# Tuning a nanobody against a HigB family toxin

The surface this nanobody covered lay on a type II toxin-antitoxin system HigB family toxin from unclassified Caldilineaceae. It combined a largely hydrophobic patch of strand and helix with charged side chains nearby. All structures and outcomes here were predicted by computer, and none was measured.

Target: MDLINEPIIDRAKRKHADARDWLTNWCHEVRSSSWENPDAVRNLFPRASILPDNRVVFRVKGNRYRLIVHIDYRKGIVVAVFFGTHAEYDEFNAREA

Starting nanobody: QVQLQESGGGLVQPGGSLRLSCAASGTGYVLYKLGWYRQAPGKERELVASIDYYGDTKYAESVEGRFTISRDNVKNTLYLQMNSLKPEDTAMYYCRDTVFGSWGQGTQVTVSS

The two are predicted to dock like this:
């Protein structure tokens, strides 16, 4: 998969040192994977939430953080949307509702 | 925080043309998928056209052949060229970033004699 808006991930690594290794590995898995459908995502990340409009939410460091992406399965593209603490994720969702 | 601002709406006679613009600001990130939606009084908001970052487009059947969506990835601007306008095209037109989920405030298009 090709990763777009990676500066969101880079900022997250700088702000949250305890997530850095997980995010580095996640970026590696994204670039080395060919996800054709949501099941392929959940095979690697069983706790990922699959949402409408090709939105996927990854759990990072247990319940500490959320990573939101959009996936274009046909083009093989992952678009970074948001990274934050669980509280920041709840606030992000409230603004977009 | 993506901010979207529509412009270019107005009053036009049937058969006329308008060009809508949507300026995106407040982000340094790629807006992967953008769209125009419209809502007439008493009706549901409907998709008019969408375009992704690579230029792939989708049109509502009712506007295909008359409307053209485009984007400028350098200026972060979305456009809708509306030709051969009909009274049925009268609506509030909204710009949307479908990936981040942001909406503009809308611009009114009125097609009347």
């Amino acid at each position: 998969m090709d990763l777009i808006n990676e500066p969101i991930i880079d900022r997250a690594k700088r702000k949250h040192a305890d997530a850095r290794d997980w995010l580095t590995n996640w970026c590696h898995e994204v670039r080395s994977s060919s996800w054709e459908n949501p099941d392929a995502v959940r095979n690697l990340f069983p706790r990922a939430s699959i949402l409408p409009d090709n939105r996927v939410v990854f759990r990072v460091k247990g319940n500490r953080y959320r990573l939101i992406v959009h996936i274009d399965y046909r083009k093989g593209i992952v678009v970074a949307v948001f990274f934050g603490t669980h509280a920041e994720y709840d606030e992000f969702n409230a603004r977009e509702a | 925080q993506v901010q979207l601002q529509e412009s270019g709406g107005g009053l036009v006679q049937p058969g006329g043309s308008l060009r809508l613009s949507c300026a995106a600001s407040g982000t340094g990130y790629v807006l992967y998928k953008l769209g125009w939606y419209r809502q007439a009084p008493g009706k549901e908001r409907e998709l008019v056209a969408s375009i992704d970052y690579y230029g792939d487009t989708k049109y509502a059947e009712s506007v295909e052949g008359r409307f053209t969506i485009s984007r400028d990835n350098v200026k972060n601007t979305l456009y809708l060229q509306m030709n051969s306008l009909k009274p049925e095209d009268t609506a509030m037109y909204y710009c949307r970033d479908t990936v981040f989920g942001s909406w503009g405030q809308g611009t009114q298009v009125t097609v009347s004699s």

Numbering runs sequentially along each chain, without an antibody scheme. At the start, the binder's CDR1 lay over the target's I4, N5, P7 and I8 and reached across to D72. CDR2 met the target's K75 and I77, while CDR3 touched I8, R55, H70 and V81. Each design was made from the running best, initially this nanobody, and compared with it.

1. Y29W enlarged a CDR1 tyrosine that rested against the target's N5, P7 and I8. The change seemed to hurt predicted binding. Tryptophan kept P7 and I8 and reached R11 but lost N5, suggesting that the larger ring sat differently on the helix.

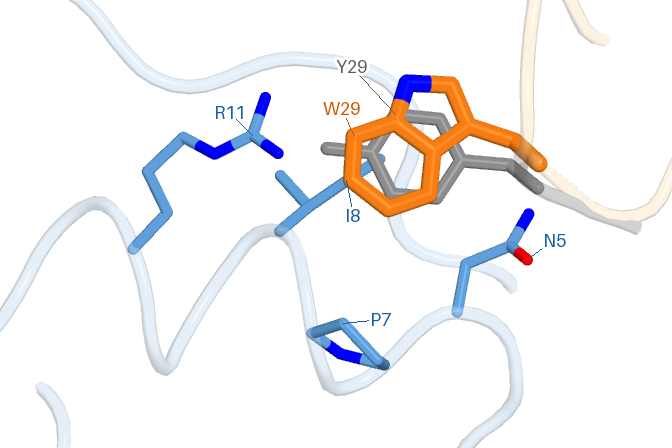
Y29W beside target N5, P7, I8 and R11, with the old side chain gray, the new one orange and target residues blue. These views use one predicted model apiece and draw its polar contacts as dashes; the discussion ignores those that don't recur across predictions.

2. V30A, Y54V and F100Y came together. The binder's V30 had touched target I4 and formed a backbone hydrogen bond to N5, Y54 had lain against K75 and I77, and F100 against I8 and V81. Once these were made, the predicted interaction was badly undermined. No reliable binding pose emerged, and no single mutation could be blamed.

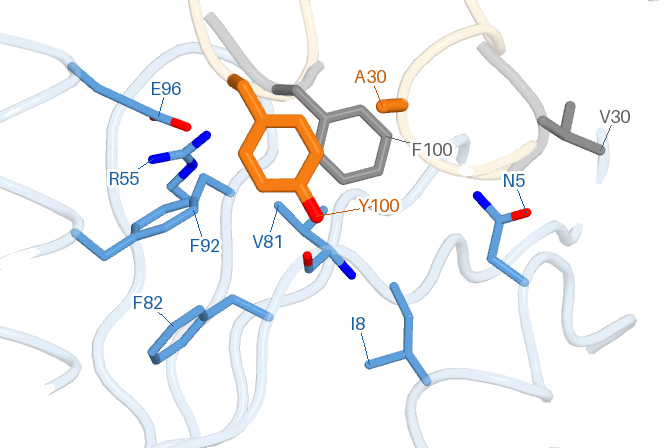
F100Y and V30A overlaid on the earlier pose, near target N5, I8 and V81.

3. Y29F removed the hydroxyl from the tyrosine beside target N5, P7 and I8. This variant's predicted engagement faded sharply. The model could not place it with confidence, and the original contacts did not explain why so small a change cost so much.

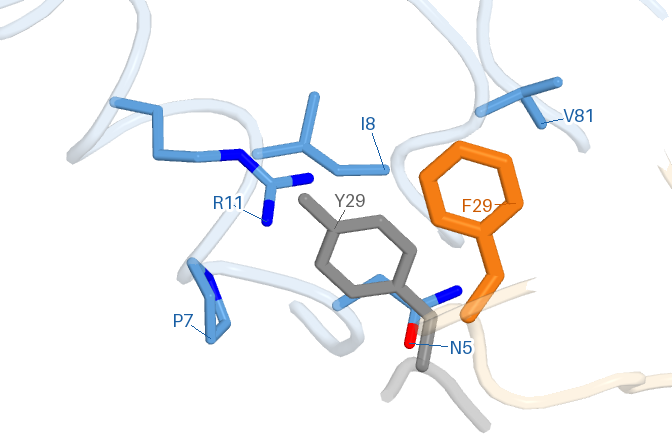
Y29F near target N5, P7 and I8.

4. G101R put a long, positive side chain on a CDR3 glycine that only grazed target E96. The change seemed to help predicted binding, and this became the running best. Arginine lay along R55 and E96 and hydrogen-bonded to the backbone of P52. That added reach probably outweighed both the nearby positive charge of R55 and the loss of binder F100's contact with I8.

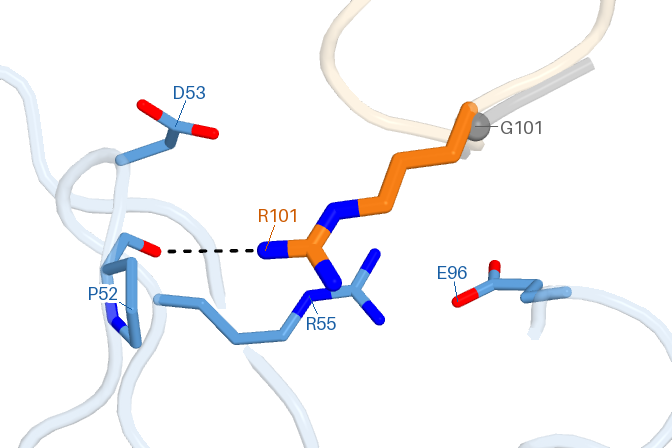
G101R among target P52, D53, R55 and E96.

5. Y29K swapped the ring against target N5, P7 and I8 for a flexible, charged chain. With it, the modelled interaction was weakened. Lysine merely brushed N5 and I8, and binder Y54 lost its contact with K75. A charged tip was probably a poor match for this largely nonpolar spot.

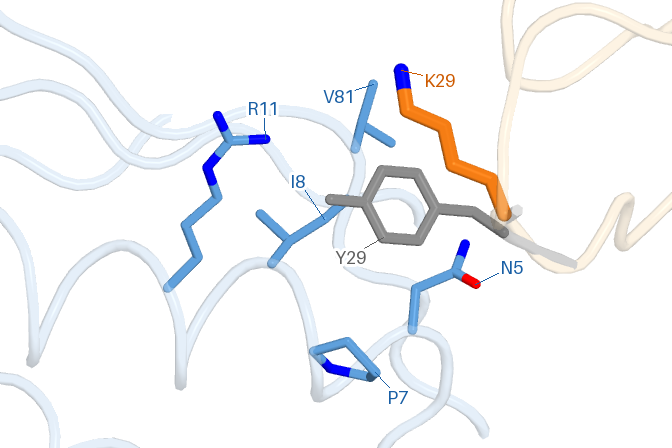
Y29K near target N5, P7 and I8.

6. F100E replaced the CDR3 phenylalanine resting on target V81 with an acid. Predicted engagement fell steeply, and no dependable pose remained. Glutamate would be costly to shield from water against a valine, which may explain the drop.

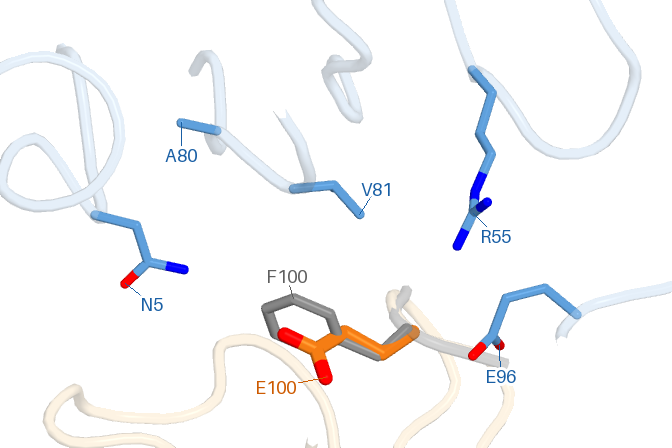
F100E near target R55, V81 and E96.

7. Y32H, D56L and F100Y touched all three binder loops. Y32 had nestled among target I4, H70, D72, I77 and V79, hydrogen-bonding to D72. D56 had formed a salt bridge with K75, and F100 had covered V81. The combination seemed to hurt predicted binding severely, leaving the placement uncertain. Losing the tyrosine's fit or the salt bridge could have contributed, but neither was tested alone.

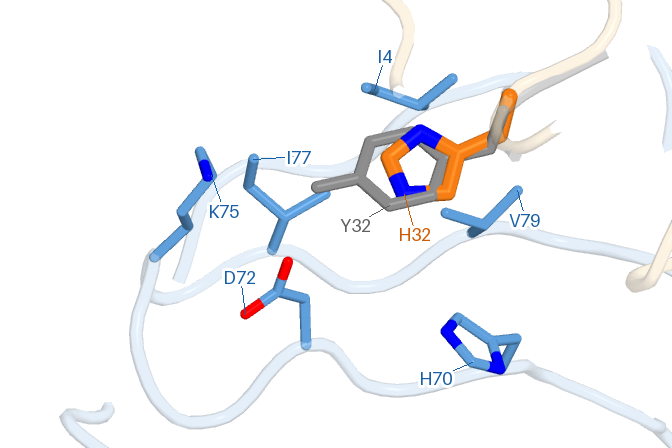
Y32H overlaid on the earlier pose, among target I4, H70, D72, I77 and V79.

8. Y54V shortened the CDR2 tyrosine, which in the running best touched target I4, K75 and I77. Once it was made, the computed interaction was greatly weakened. Valine retained only K75. Although hydrophobic, it was apparently too short to reach the isoleucines.

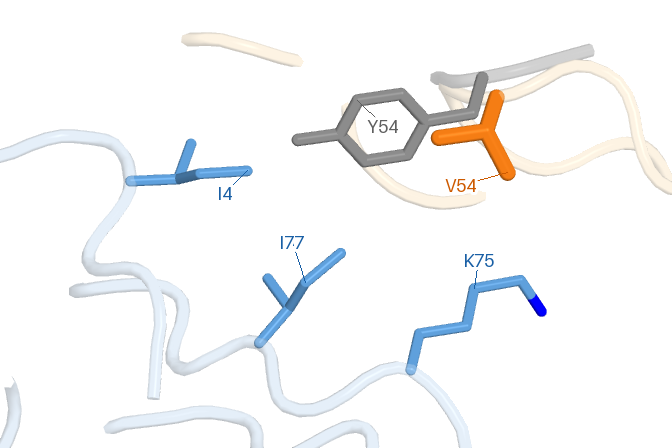
Y54V beside target I4, K75 and I77.

9. Y54K put a longer, positive side chain in place of the same ring against target I4, K75 and I77. Predicted engagement faded, though less than with valine. Lysine also kept only K75, so both results suggested that the broad ring was valuable for covering the isoleucines.

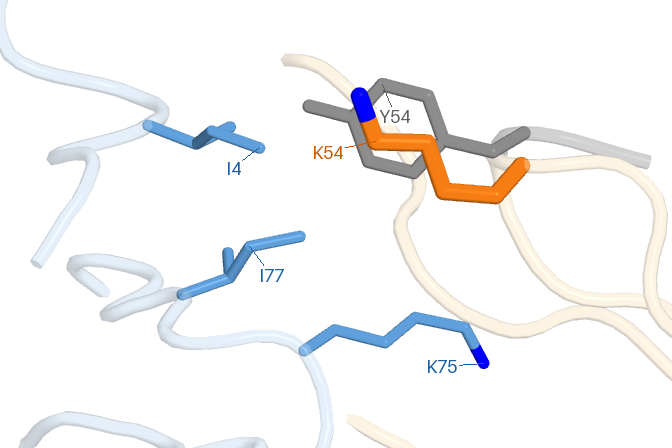
Y54K beside target I4, K75 and I77.

10. Y29M, D52K and F100Y altered the binder's contacts with the target's N5, P7 and I8, with K75, and with V81, respectively. D52 had formed a salt bridge to K75 while sitting near the like-charged D72. The set seemed very damaging to predicted binding, and gave no trustworthy pose. Turning attraction to K75 into repulsion was one plausible cause, inseparable from the other mutations.

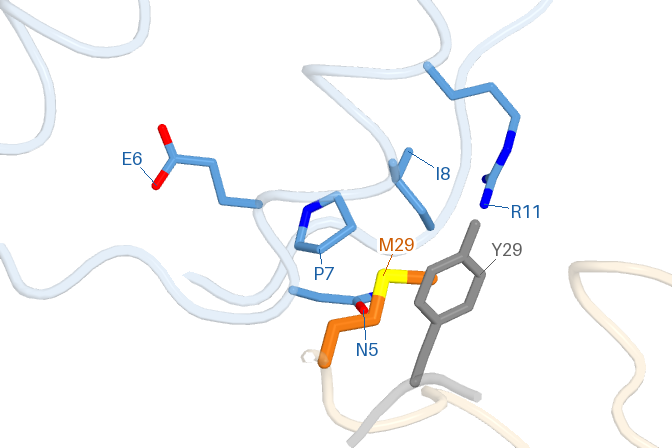
Y29M near target N5, P7, I8 and R11.

11. D52E lengthened an acid paired with target K75, Y54Q replaced the ring on I4, K75 and I77, and R101G removed the arginine touching P52, R55 and E96. With these in place, the modelled interaction was heavily undermined. The binder had no well-defined position, perhaps because CDR2 and CDR3 lost support together.

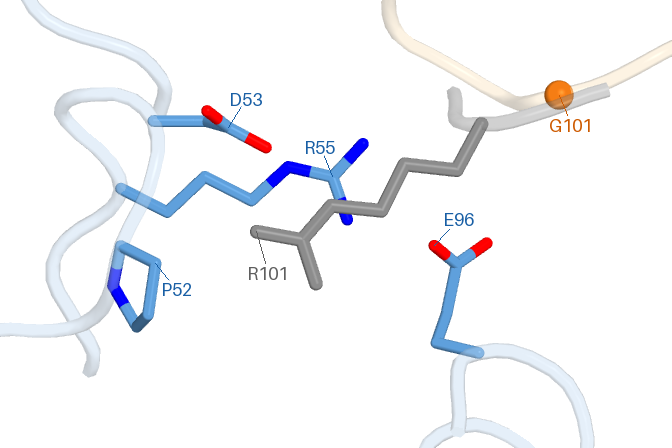
R101G near target P52, D53, R55 and E96.

12. Y29L, T57A and T98L replaced the tyrosine on target N5, P7 and I8, plus threonines in CDR2 and CDR3 that had no lasting target contact. Predicted engagement intensified, and all three were carried into the new running best. Leucine 29 kept N5 and I8 but gave up P7, while A57 and L98 still made no stable contact. Leucine may have suited I8, or the other mutations may have shaped the loops. The contacts did not settle which deserved credit.

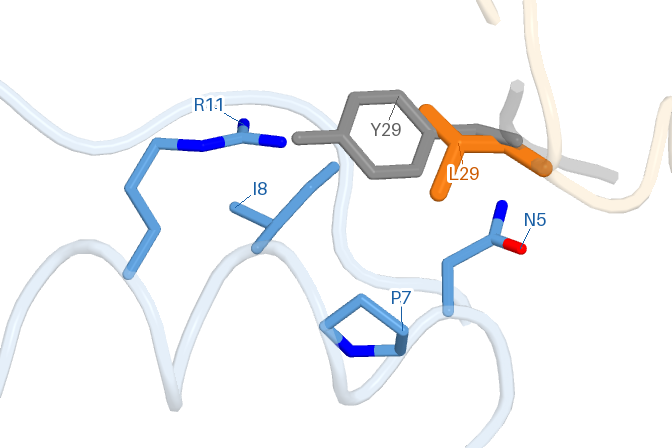
Y29L beside target N5, P7, I8 and R11.

13. Y32N, D52Y and F100I changed the tyrosine hydrogen-bonded to target D72, an acid paired with K75, and the ring on V81. Together they seemed to hurt predicted binding greatly, and no convincing pose was found. Shrinking two aromatics while removing a salt bridge offered several possible causes.

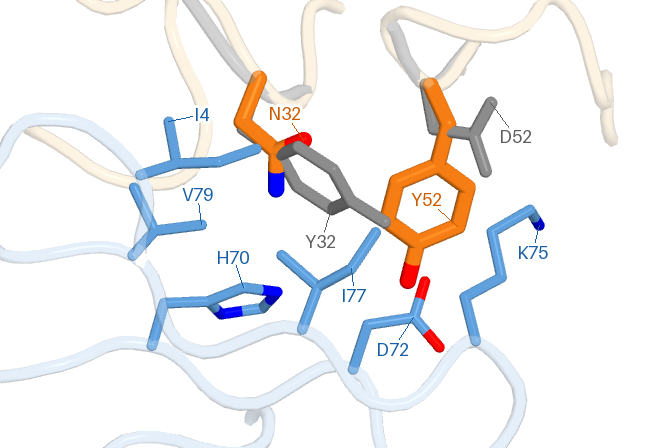
Y32N and D52Y overlaid on the earlier pose, near target H70, D72, K75 and I77.

14. R101G, alone this time, removed an arginine that now lay against target R55 and E96 and formed a salt bridge with E96. Once it was made, the predicted interaction was much weaker. Glycine held no persistent contact. Mirroring design 4, this supported a direct contribution from the arginine side chain.

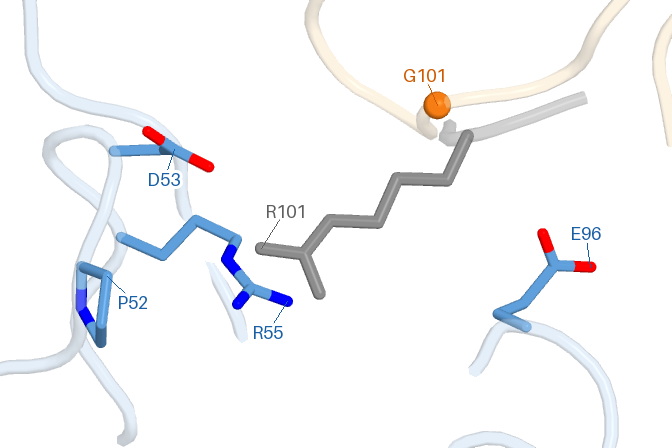
R101G near target P52, D53, R55 and E96.

15. L29T put a smaller, more polar residue where leucine touched target N5 and I8. Predicted engagement dropped markedly. Threonine only skimmed N5 and no longer met I8, probably lacking the nonpolar reach to cover it.

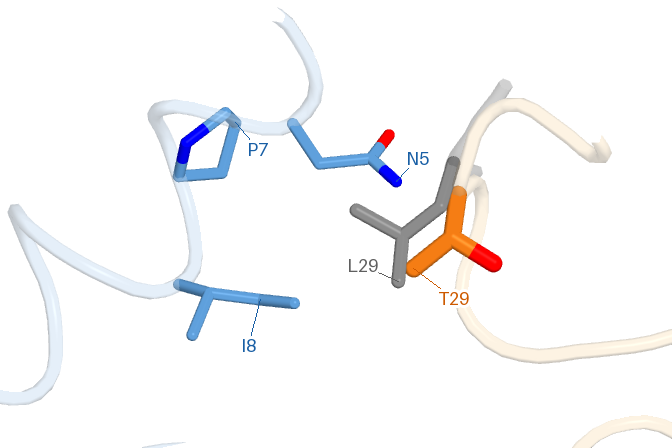
L29T beside target N5, P7 and I8.

16. V30Y enlarged the CDR1 valine that touched target I4 and made a backbone hydrogen bond to N5. The change seemed to hurt predicted binding badly. Tyrosine contacted I4 and N5, but the hydrogen bond disappeared and binder L29 lost both N5 and I8. The bulky ring probably pushed the loop out of place.

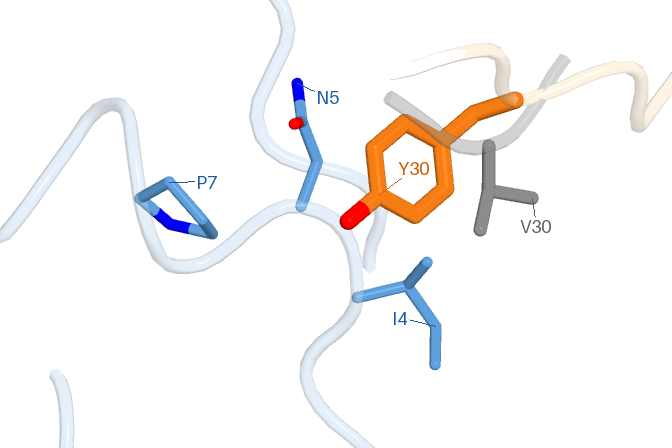
V30Y beside target I4, N5 and P7.

17. Y32D, Y54W and D56E altered the tyrosine among target I4, H70, D72, I77 and V79, the ring on K75 and I77, and an acid paired with K75. With these made, the modelled interaction was severely undermined and the pose unresolved. An aspartate facing D72 and hydrophobic neighbours looked unfavorable, though its effect was not isolated.

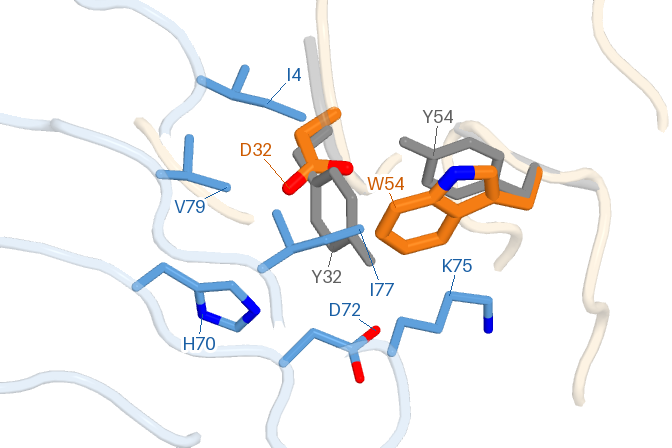
Y32D and Y54W overlaid on the earlier pose, near target I4, D72, K75 and I77.

18. L29I, Y32N and D52W changed the leucine on target N5 and I8, the tyrosine bonded to D72, and an acid bridging to K75. Predicted engagement faded drastically, with no credible placement. Asparagine would fill less of the tyrosine's site and tryptophan could not form the salt bridge, but their shares in the loss remained unknown.

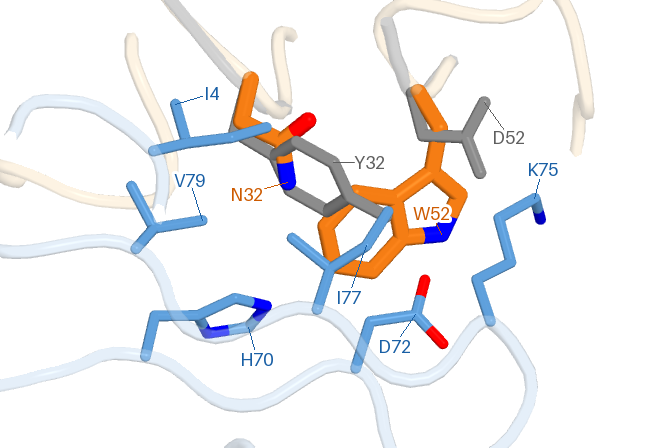
Y32N and D52W overlaid on the earlier pose, near target H70, D72, K75 and I77.

The overall best was design 12, carrying Y29L, T57A, T98L and G101R. It had a confidently modelled interface and was predicted to bind far better than the starting nanobody.

Final nanobody: QVQLQESGGGLVQPGGSLRLSCAASGTGLVLYKLGWYRQAPGKERELVASIDYYGDAKYAESVEGRFTISRDNVKNTLYLQMNSLKPEDTAMYYCRDLVFRSWGQGTQVTVSS

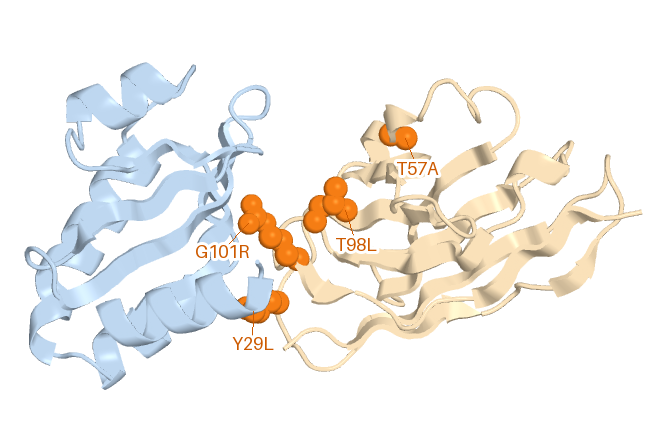
The final complex, with the target pale blue, the binder pale orange and side chains that differ from the start as orange spheres.

For this target, the predictions favored hydrophobic cover supported by well-placed charges. In CDR1, the best design had leucine at binder position 29 against target N5 and I8, although it arrived with two other mutations, and a compact valine at 30 preserving the backbone bond to N5. Y32 spanned the target's strands and bonded to D72. In CDR2, the predictions favored tyrosine at 54 over K75 and I77, with acids at 52 and 56 pairing with K75. Positions 32, 52 and 56 were only changed in combinations, so their individual needs were less certain.

In CDR3, V99 made a backbone bond to target R55, and the predictions favored phenylalanine at 100 against V81 and arginine at 101 reaching E96. They argued against tryptophan, phenylalanine, lysine or threonine at 29, a bulky ring at 30, valine or lysine at 54, an acid at 100, and a bare glycine at 101.